Client: The target is an EB domain-containing protein from Strongyloidea: MTCDGGFCRCPNGLVFAGTQCSQSCPIGYIANNRGVCTRGCQGNQIEVGGECLNHAVAGQPCRVQAQCVGGSSCLRGRCACAQGTIFNGSICVYGRGWLSGSPI

The starting antibody Fv, numbered sequentially along each chain, is: VH: QVQLKESGPGLVAPSQSLSITCTVSGFSLTNNPVNWVRQPPEKGLEWLGMITSDGRTGYNSALKSRLSITKDNSKSQVFLKMNSLQTDDTARYYCAMAENYGFLDYWGQGTLVTVSA VL: NIMMTQSPSSLAVSAGEKVTMSCKSSQSLYNEYEGINFLAWYQQKPGQSPKLLIYWADARDSGVPDRFTGSGSGTDFTLTINSVQTEDLAVYYCHQDYEPGTFGGGTKLEIK

Structure prediction before any mutation:
Amino acid sequence: MTCDGGFCRCPNGLVFAGTQCSQSCPIGYIANNRGVCTRGCQGNQIEVGGECLNHAVAGQPCRVQAQCVGGSSCLRGRCACAQGTIFNGSICVYGRGWLSGSPI
Amino acid sequence: QVQLKESGPGLVAPSQSLSITCTVSGFSLTNNPVNWVRQPPEKGLEWLGMITSDGRTGYNSALKSRLSITKDNSKSQVFLKMNSLQTDDTARYYCAMAENYGFLDYWGQGTLVTVSA
Amino acid sequence: NIMMTQSPSSLAVSAGEKVTMSCKSSQSLYNEYEGINFLAWYQQKPGQSPKLLIYWADARDSGVPDRFTGSGSGTDFTLTINSVQTEDLAVYYCHQDYEPGTFGGGTKLEIK
Repeated sequence: MTCDGGFCRCPNGLVFAGTQCSQSCPIGYIANNRGVCTRGCQGNQIEVGGECLNHAVAGQPCRVQAQCVGGSSCLRGRCACAQGTIFNGSICVYGRGWLSGSPI
Repeated sequence: QVQLKESGPGLVAPSQSLSITCTVSGFSLTNNPVNWVRQPPEKGLEWLGMITSDGRTGYNSALKSRLSITKDNSKSQVFLKMNSLQTDDTARYYCAMAENYGFLDYWGQGTLVTVSA
Repeated sequence: NIMMTQSPSSLAVSAGEKVTMSCKSSQSLYNEYEGINFLAWYQQKPGQSPKLLIYWADARDSGVPDRFTGSGSGTDFTLTINSVQTEDLAVYYCHQDYEPGTFGGGTKLEIK
């Protein structure tokens, strides 16, 4: 690691992996735009403000839209189905067939 | 900020068709459904129908044969058409947007439609 | 169609009194997977558009005063106003969105 003007960076395009410069980040880490390895989110999670948040289905708490899966949206702190759909335990589905027409 | 505004003909003769335009801003019609509700003078609210973000429609069963709801996503406009108007179709017509489960968070001011000879 | 019946059709109370009004549906509005009821309450003041007051039967919309309380489940629902204020003069409507939406007939609240 070399320092210049009070800022330290790994040389030659290397990334900083906690205590030393390396060619790549450890498993579970991703290099940021300063070349420092930070914890990456797992496949069932999304990164928000440096924090990893779990995916959620309708009825579960959320902080951001991207957490909500299965056709739900994050509204008022909770994943919710859109009007015309209803949660069936897994995803939002068109409920009792009262809607008509094709998607456009 | 979310806004909806209805624009309609004001006065319509019996047996004619009604066309009302709802112009929206502050949200995309590709993300949120829009509902139509009417209110006759001195009477209660009557739900007319809705159009989903993906273009499916649902109608009040008592009025379904006379109603058509369409939209133009690129113009941010939703259209209500009602055929075969009678004097008891006189009402203030509202469009409203639901963020979840058809709970109508945002309403227009409504436009008065009078059906008279 | 799910029918919605509100009672009473009108009532008058003095400011500061507690008001209770009823909304009944012809079939259950409850979704067992989420534990919610597809029931909302709307307030319509004279000359104004309706305003969402309560959603999911018991959740207050943003900016709604604590004196408004929704309760009930399934087919029987209640809106309560603790200590009515003069600005609460309005018609109150319940609305279901479990199937094609229907409004109740409304309860008109007057302040003596």

Consultant: All the structures and the effects of each change are computed predictions, not measurements.

Client: Is heavy-chain D105->F + light-chain G101->P predicted to favour binding or disfavour it?

Consultant: Favour it, so this design becomes the reference. The starting antibody has no reliable placement on the target. Now heavy-chain F105, in CDR-H3, lies against target R76, and light-chain P101, in CDR-L3, against target W98. Both rings offer plausible packing surfaces, but neither change can take the credit alone.

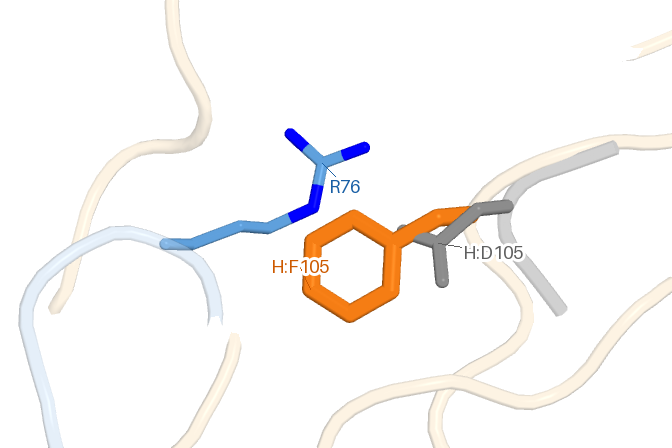
Heavy-chain D105->F beside target R76, with the old side chain gray, the new one orange and the target blue. Dashes in these pictures mark polar contacts in a single prediction; some don't hold up in repeat predictions, and the text doesn't count them.

Client: Should heavy-chain Y101->S + light-chain D61->E bind less or more avidly than the reference?

Consultant: More avidly, by prediction, and both changes carry forward. Heavy-chain Y101 packs against target A80 and C81 and hydrogen-bonds to the C81 backbone, whereas serine only brushes that area. Light-chain position 61, in CDR-L2, keeps its salt bridge to target R76. Heavy-chain Y106 loses a hydrogen bond to R76, but heavy-chain F105 and light-chain W56 gain packing on target L75, and light-chain I36 on target R78. Removing the bulky ring may let neighbouring loops settle closer.

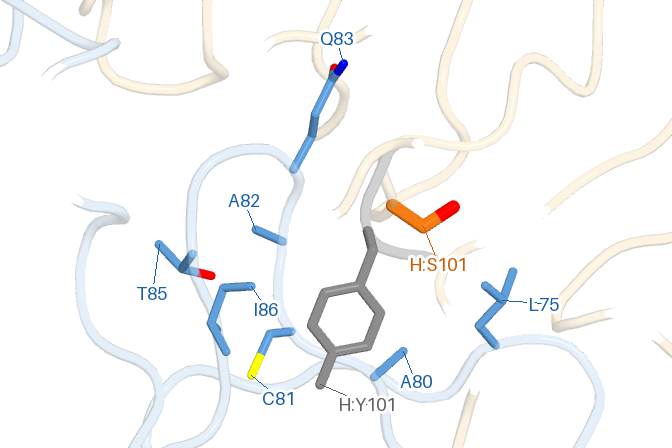
Heavy-chain Y101->S near target L75, A80, C81, A82 and Q83.

Client: How does heavy-chain F105->G stack up against the reference on predicted binding?

Consultant: Roughly level, so the reference stays. Glycine gives up the ring's packing on target L75 and R76, and a few contacts elsewhere go too. Apparently the phenylalanine is dispensable here, however useful it looks.

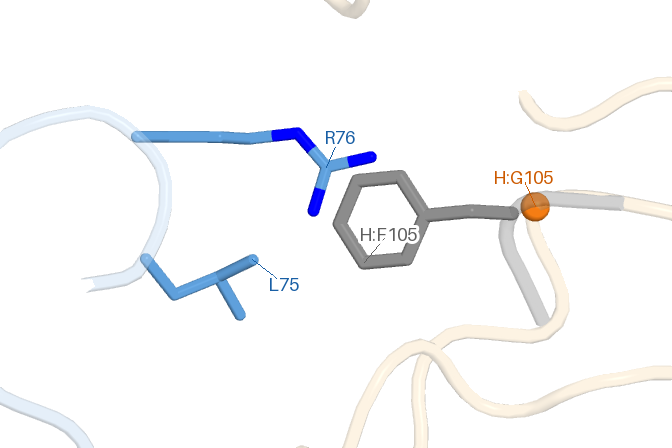
Heavy-chain F105->G beside target L75 and R76.

Client: Say we engineered heavy-chain T57->V + F105->L. Predicted gain, loss, or no real change in binding?

Consultant: Loss. In CDR-H2, valine keeps the backbone-to-backbone hydrogen bond with target S100 but drops another bond to that residue. Leucine leaves target L75 and only grazes R76, while heavy-chain F103 picks up both. Light-chain D97 also loses its hydrogen bond to target Q83. Since glycine is tolerated at 105, lost packing there seems an incomplete explanation.

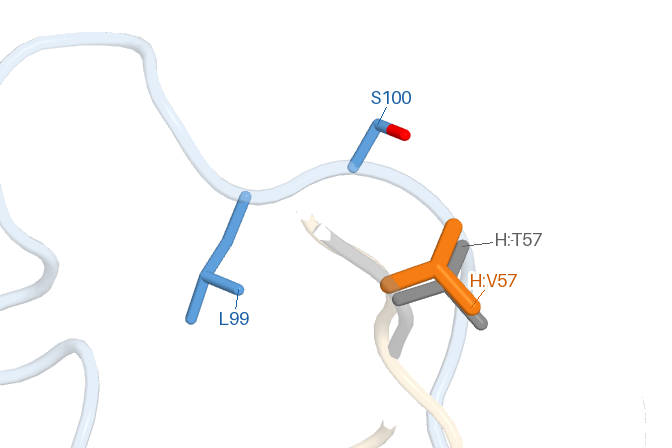
Heavy-chain T57->V beside target L99 and S100.

Client: Is light-chain Y33->F expected to favour binding or disfavour it?

Consultant: Neither, it seems, and tyrosine stays. Either ring in this CDR-L1 position rests on target F87, N88 and G89, suggesting that the hydroxyl adds little.

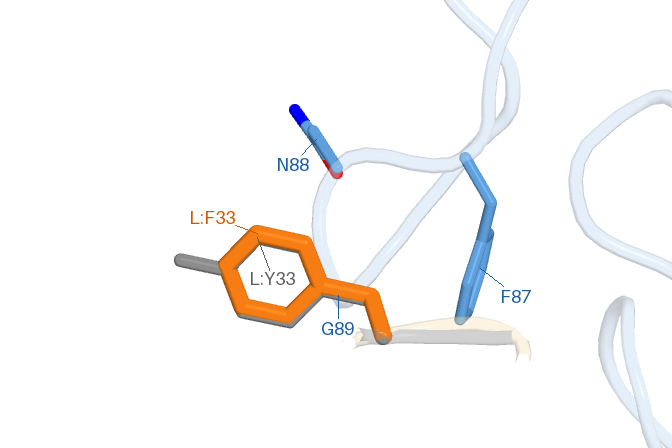
Light-chain Y33->F beside target F87, N88 and G89.

Client: Would heavy-chain R56->S + G58->S bind less or more avidly than the reference?

Consultant: Far less avidly in the prediction, which no longer places the antibody with confidence. In the reference's CDR-H2, R56 packs on target Y94 and hydrogen-bonds to both Y94 and the backbone of target G101. Heavy-chain G58 just skims target W98 and L99. Serine probably lacks arginine's reach, though adding a side chain at 58 could also disturb the loop.

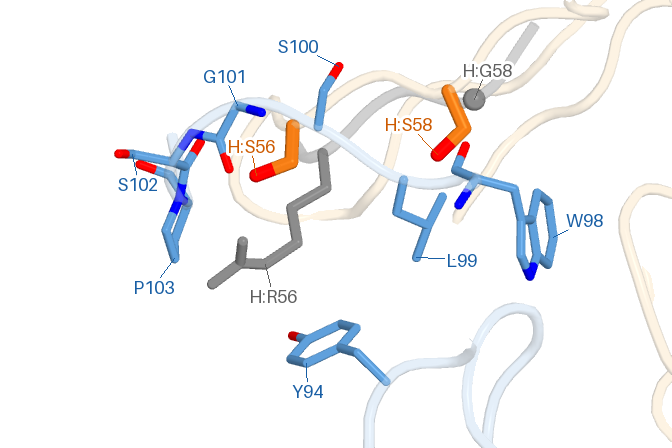
Heavy-chain R56->S + G58->S laid onto the earlier design's pose, near target Y94, W98, L99 and G101.

Client: Where does heavy-chain Y106->G + light-chain E34->V + light-chain D97->G stand against the reference on predicted binding?

Consultant: Behind it. The glycines remove heavy-chain Y106's faint touch on target R76 and light-chain D97's hydrogen bond to target Q83. Valine preserves the packing on target A58, G59 and F87. Light-chain N31 and F38 also lose their hold on target F87 and I86, respectively. Two new glycines may loosen the loops, but the cost cannot be divided among the changes.

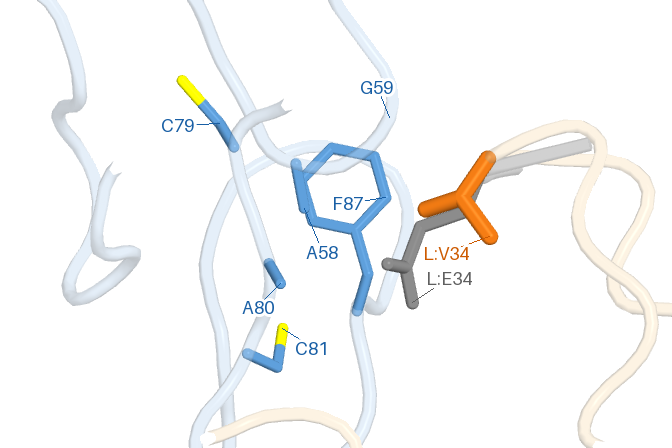
Light-chain E34->V near target A58, G59 and F87.

Client: Suppose we make heavy-chain F103->I. Gain, loss, or no real change in modelled binding?

Consultant: Gain, and this is the new reference. The CDR-H3 phenylalanine has no stable target contact, and isoleucine barely reaches target L75. Hydrogen bonds from heavy-chain T57 to target S100 and light-chain D97 to target Q83 even disappear, although T57's backbone pairing remains. The contacts do not explain the improvement.

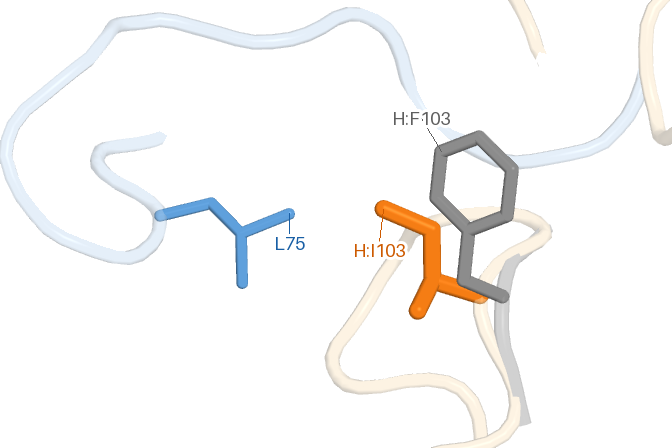
Heavy-chain F103->I beside target L75.

Client: Do the predictions favour or disfavour heavy-chain E99->I + heavy-chain F105->M + light-chain F38->L?

Consultant: They disfavour it. In CDR-H3, isoleucine still packs on target L75 but cannot make glutamate's salt bridge to target R76. Methionine leaves L75 and scarcely meets R76, and the light-chain leucine loses target I86. Heavy-chain N100 shifts from target A82 towards L75 and A80. Removing the acid beside a positive arginine is a plausible cause, though it is not isolated.

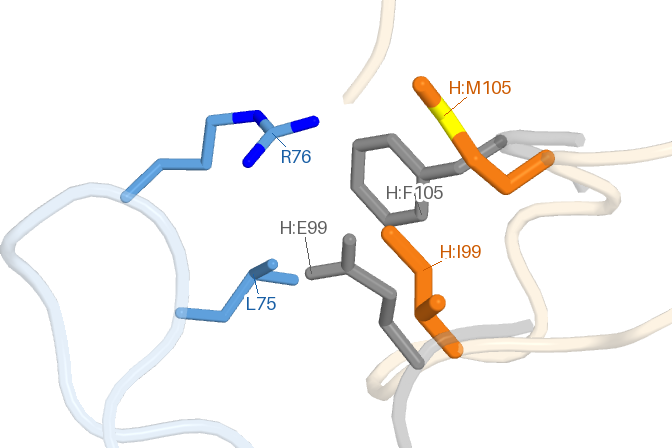
Heavy-chain E99->I + F105->M beside target L75 and R76.

Client: Should heavy-chain T57->A + heavy-chain G102->N + light-chain F38->H bind less or more avidly than the reference?

Consultant: Less avidly, as modelled. Alanine keeps the backbone pairing with target S100 and adds a bond there. Asparagine presses on target Q83, which the CDR-H3 glycine only brushes, and histidine gives up target I86. Heavy-chain N100 loses both its hydrogen bond to target S73 and its packing on A82, hinting that CDR-H3 is displaced.

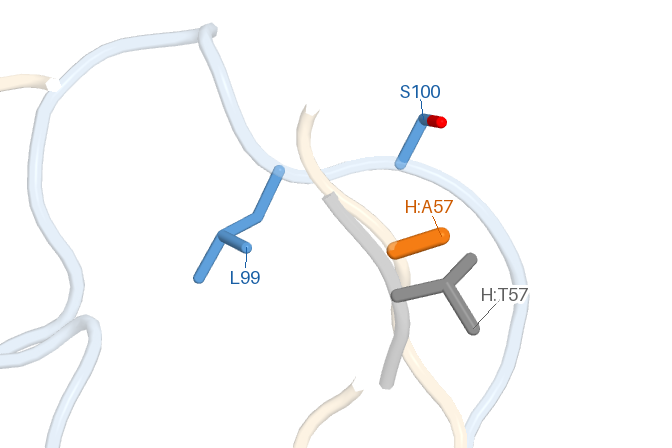
Heavy-chain T57->A beside target L99 and S100.

Client: How does light-chain P100->G compare with the reference on predicted binding?

Consultant: About level, and it is not adopted. This CDR-L3 proline packs on target W98, while glycine hardly touches it, and light-chain F38 comes away from target I86. Neither contact appears essential.

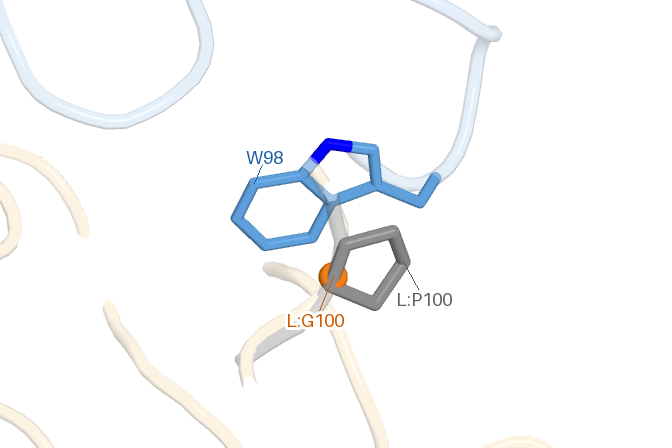
Light-chain P100->G beside target W98.

Client: Say we engineered heavy-chain G102->N alone. Predicted gain, loss, or no real change?

Consultant: A large loss. Asparagine adds packing on target Q83 and a hydrogen bond to its backbone. However, heavy-chain N100 loses target A82, and light-chain N31 and F38 lose target I86. I infer that the loop needs glycine's small size or flexibility, and that a new local bond cannot repay the disturbance around it.

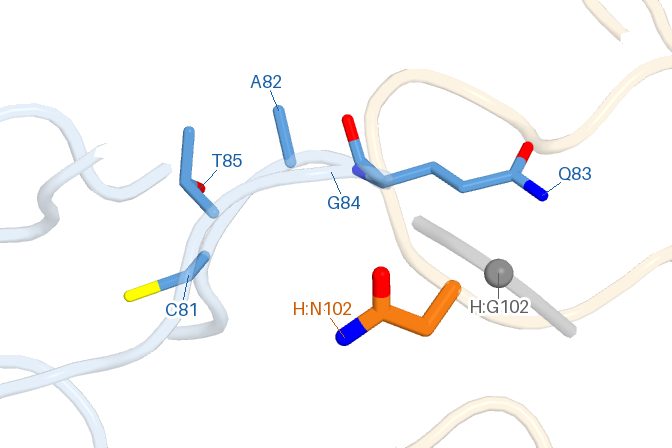
Heavy-chain G102->N near target A82, Q83 and G84.

Client: Is heavy-chain R56->N + S101->D expected to favour binding or disfavour it?

Consultant: Strongly disfavour it, leaving no dependable binding arrangement. The change at 56 removes the arginine that meets target Y94, G101 and P103. At 101, aspartate puts a charge where serine lightly touches the uncharged target L75, C81, A82 and Q83. Either could hurt, but two designs lacking heavy-chain R56 have now collapsed, which suggests it is an anchor.

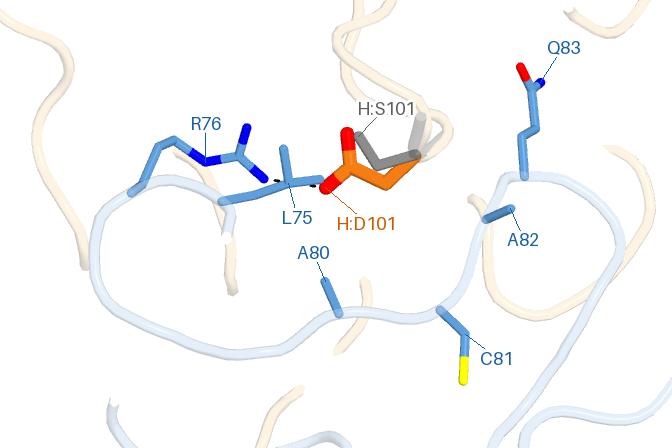
Heavy-chain S101->D near target L75, C81, A82 and Q83.

Client: Would heavy-chain F105->W bind less or more avidly than the reference?

Consultant: Less avidly, by prediction. Both rings pack on target L75 and R76, so the contacts give no clear reason. With glycine tolerated and tryptophan penalised, extra bulk may simply be hard to accommodate.

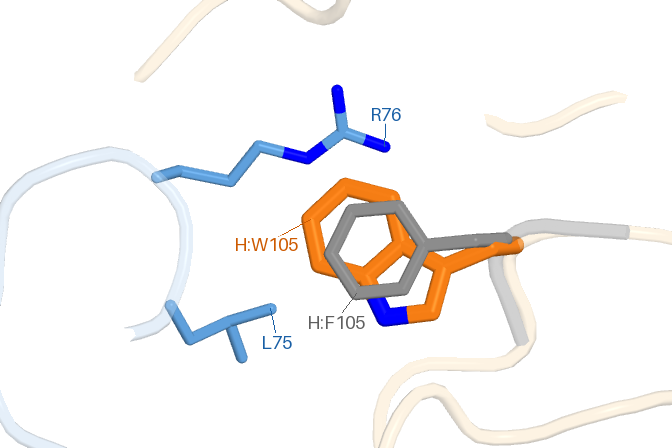
Heavy-chain F105->W beside target L75 and R76.

Client: How does heavy-chain T57->I + heavy-chain E99->W + light-chain E99->I stack up against the reference on modelled binding?

Consultant: Far behind it. Heavy-chain I57 keeps the backbone pairing with target S100 and adds a bond. Heavy-chain W99 packs on target L75 but forfeits the salt bridge to R76. Light-chain I99 loses a marginal contact with target W98, and light-chain N31 and F38 lose target I86. The missing salt bridge is again a suspect, perhaps compounded by tryptophan's size.

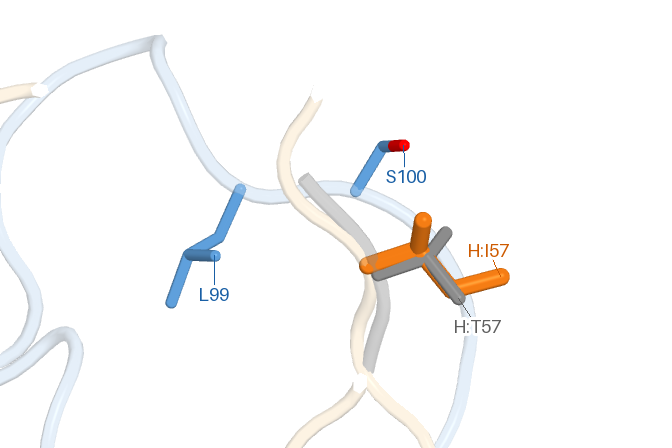
Heavy-chain T57->I beside target L99 and S100.

Client: Suppose we make heavy-chain Y59->N + heavy-chain G102->P + light-chain Y33->F. Predicted gain, loss, or no real change?

Consultant: Loss. Asparagine drops a faint CDR-H2 contact with target W98, and phenylalanine keeps the packing on target F87, N88 and G89. Proline packs on target Q83, while the same contacts with target A82 and I86 vanish as with heavy-chain G102->N. That echo points to position 102, without clearing heavy-chain Y59->N.

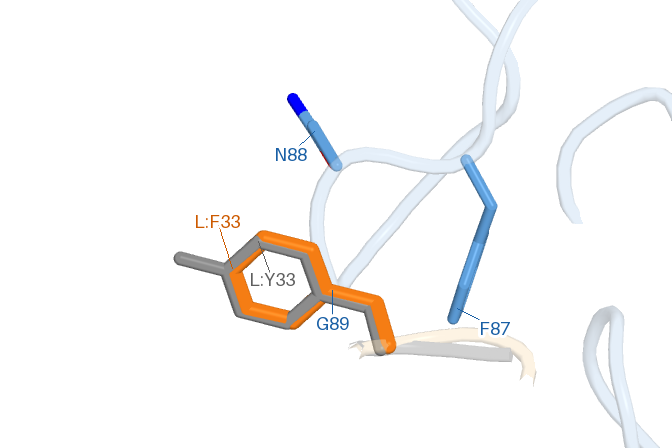
Light-chain Y33->F beside target F87, N88 and G89.

Client: Is heavy-chain T52->R + light-chain F38->H + light-chain P100->G predicted to favour binding or disfavour it?

Consultant: Favour it, and all three enter the reference. The CDR-H2 threonine only packs on target L99. Arginine keeps that contact, packs on target Y94, and hydrogen-bonds to Y94 and the target Q83 backbone. Its long arm and polar tip suit that span. Light-chain H38 and N31 lose target I86, and light-chain G100 barely meets target W98. Since the light-chain changes shed contacts and P100->G alone is neutral, arginine is the likeliest contributor, though it is untested by itself.

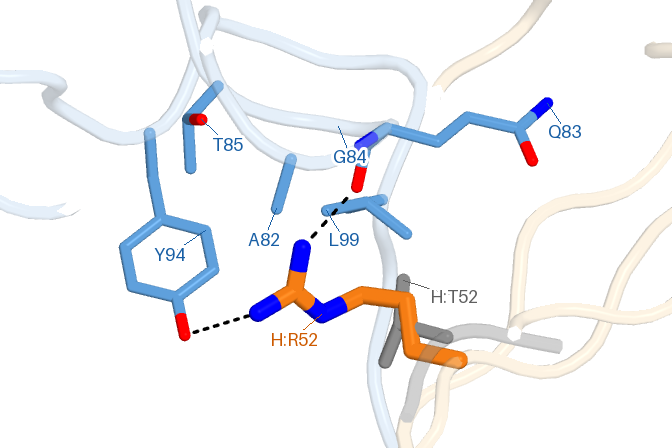
Heavy-chain T52->R near target Q83, Y94 and L99.

Client: Should heavy-chain M50->T + light-chain E99->W bind less or more avidly than the reference?

Consultant: About equally avidly in the prediction, so neither is kept. Threonine, in CDR-H2, retains methionine's packing on target Q83 and W98 and adds a hydrogen bond to Q83. Tryptophan only skims target I86 and W98, much as glutamate skims W98. The additions bring no evident benefit.

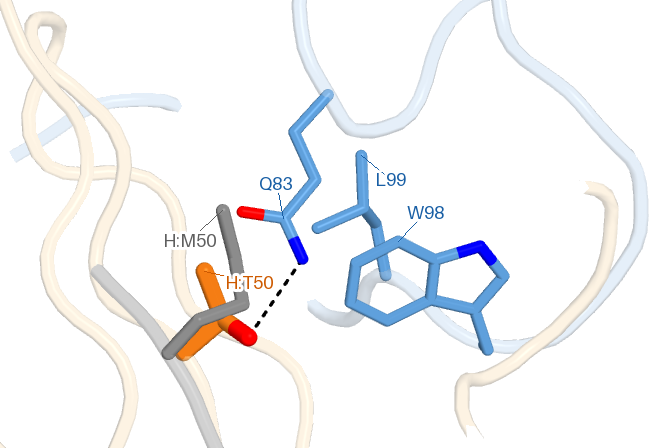
Heavy-chain M50->T near target Q83, W98 and L99.

Client: Which design is best overall?

Consultant: The one with heavy-chain T52->R + Y101->S + F103->I + D105->F and light-chain F38->H + D61->E + P100->G + G101->P. It is predicted to bind far better than the start, with moderate confidence in the interface.

Its sequence is: VH: QVQLKESGPGLVAPSQSLSITCTVSGFSLTNNPVNWVRQPPEKGLEWLGMIRSDGRTGYNSALKSRLSITKDNSKSQVFLKMNSLQTDDTARYYCAMAENSGILFYWGQGTLVTVSA VL: NIMMTQSPSSLAVSAGEKVTMSCKSSQSLYNEYEGINHLAWYQQKPGQSPKLLIYWADARESGVPDRFTGSGSGTDFTLTINSVQTEDLAVYYCHQDYEGPTFGGGTKLEIK

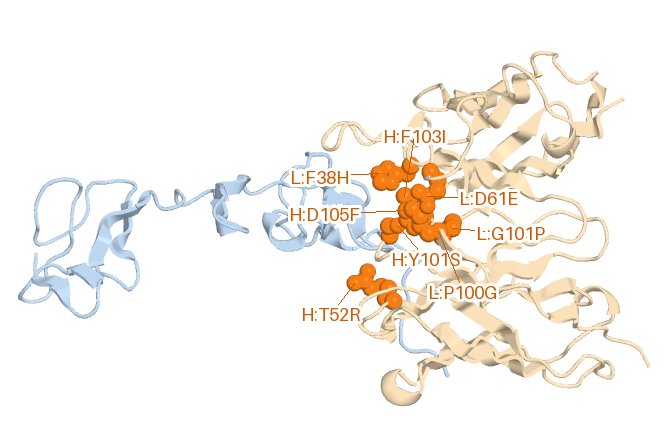
The final complex, with the target pale blue, the binder pale orange and side chains that differ from the start as orange spheres.

Client: What does this target want from a binder?

Consultant: The predictions favour long, hydrogen-bonding side chains around target Y94, supplied by heavy-chain R52 and R56 alongside D54. They favour acids at heavy-chain 99 and light-chain 61 facing target R76, with light-chain W56 packing over target L75, R76 and R78. Target W98 meets nonpolar heavy-chain W47 and M50 and light-chain P101, while target F87 to G89 accepts either tyrosine or phenylalanine at light-chain 33. Heavy-chain 57 pairs with target S100 through its backbone, though every design replacing the threonine falls behind.

In CDR-H3, the predictions favour modest bulk: serine at 101, glycine at 102, isoleucine at 103, and phenylalanine or glycine at 105. They argue against a side chain at heavy-chain 102 or tryptophan at 105 and, less directly because other changes came along, against shortening heavy-chain R56 or replacing heavy-chain E99 with a hydrophobic residue.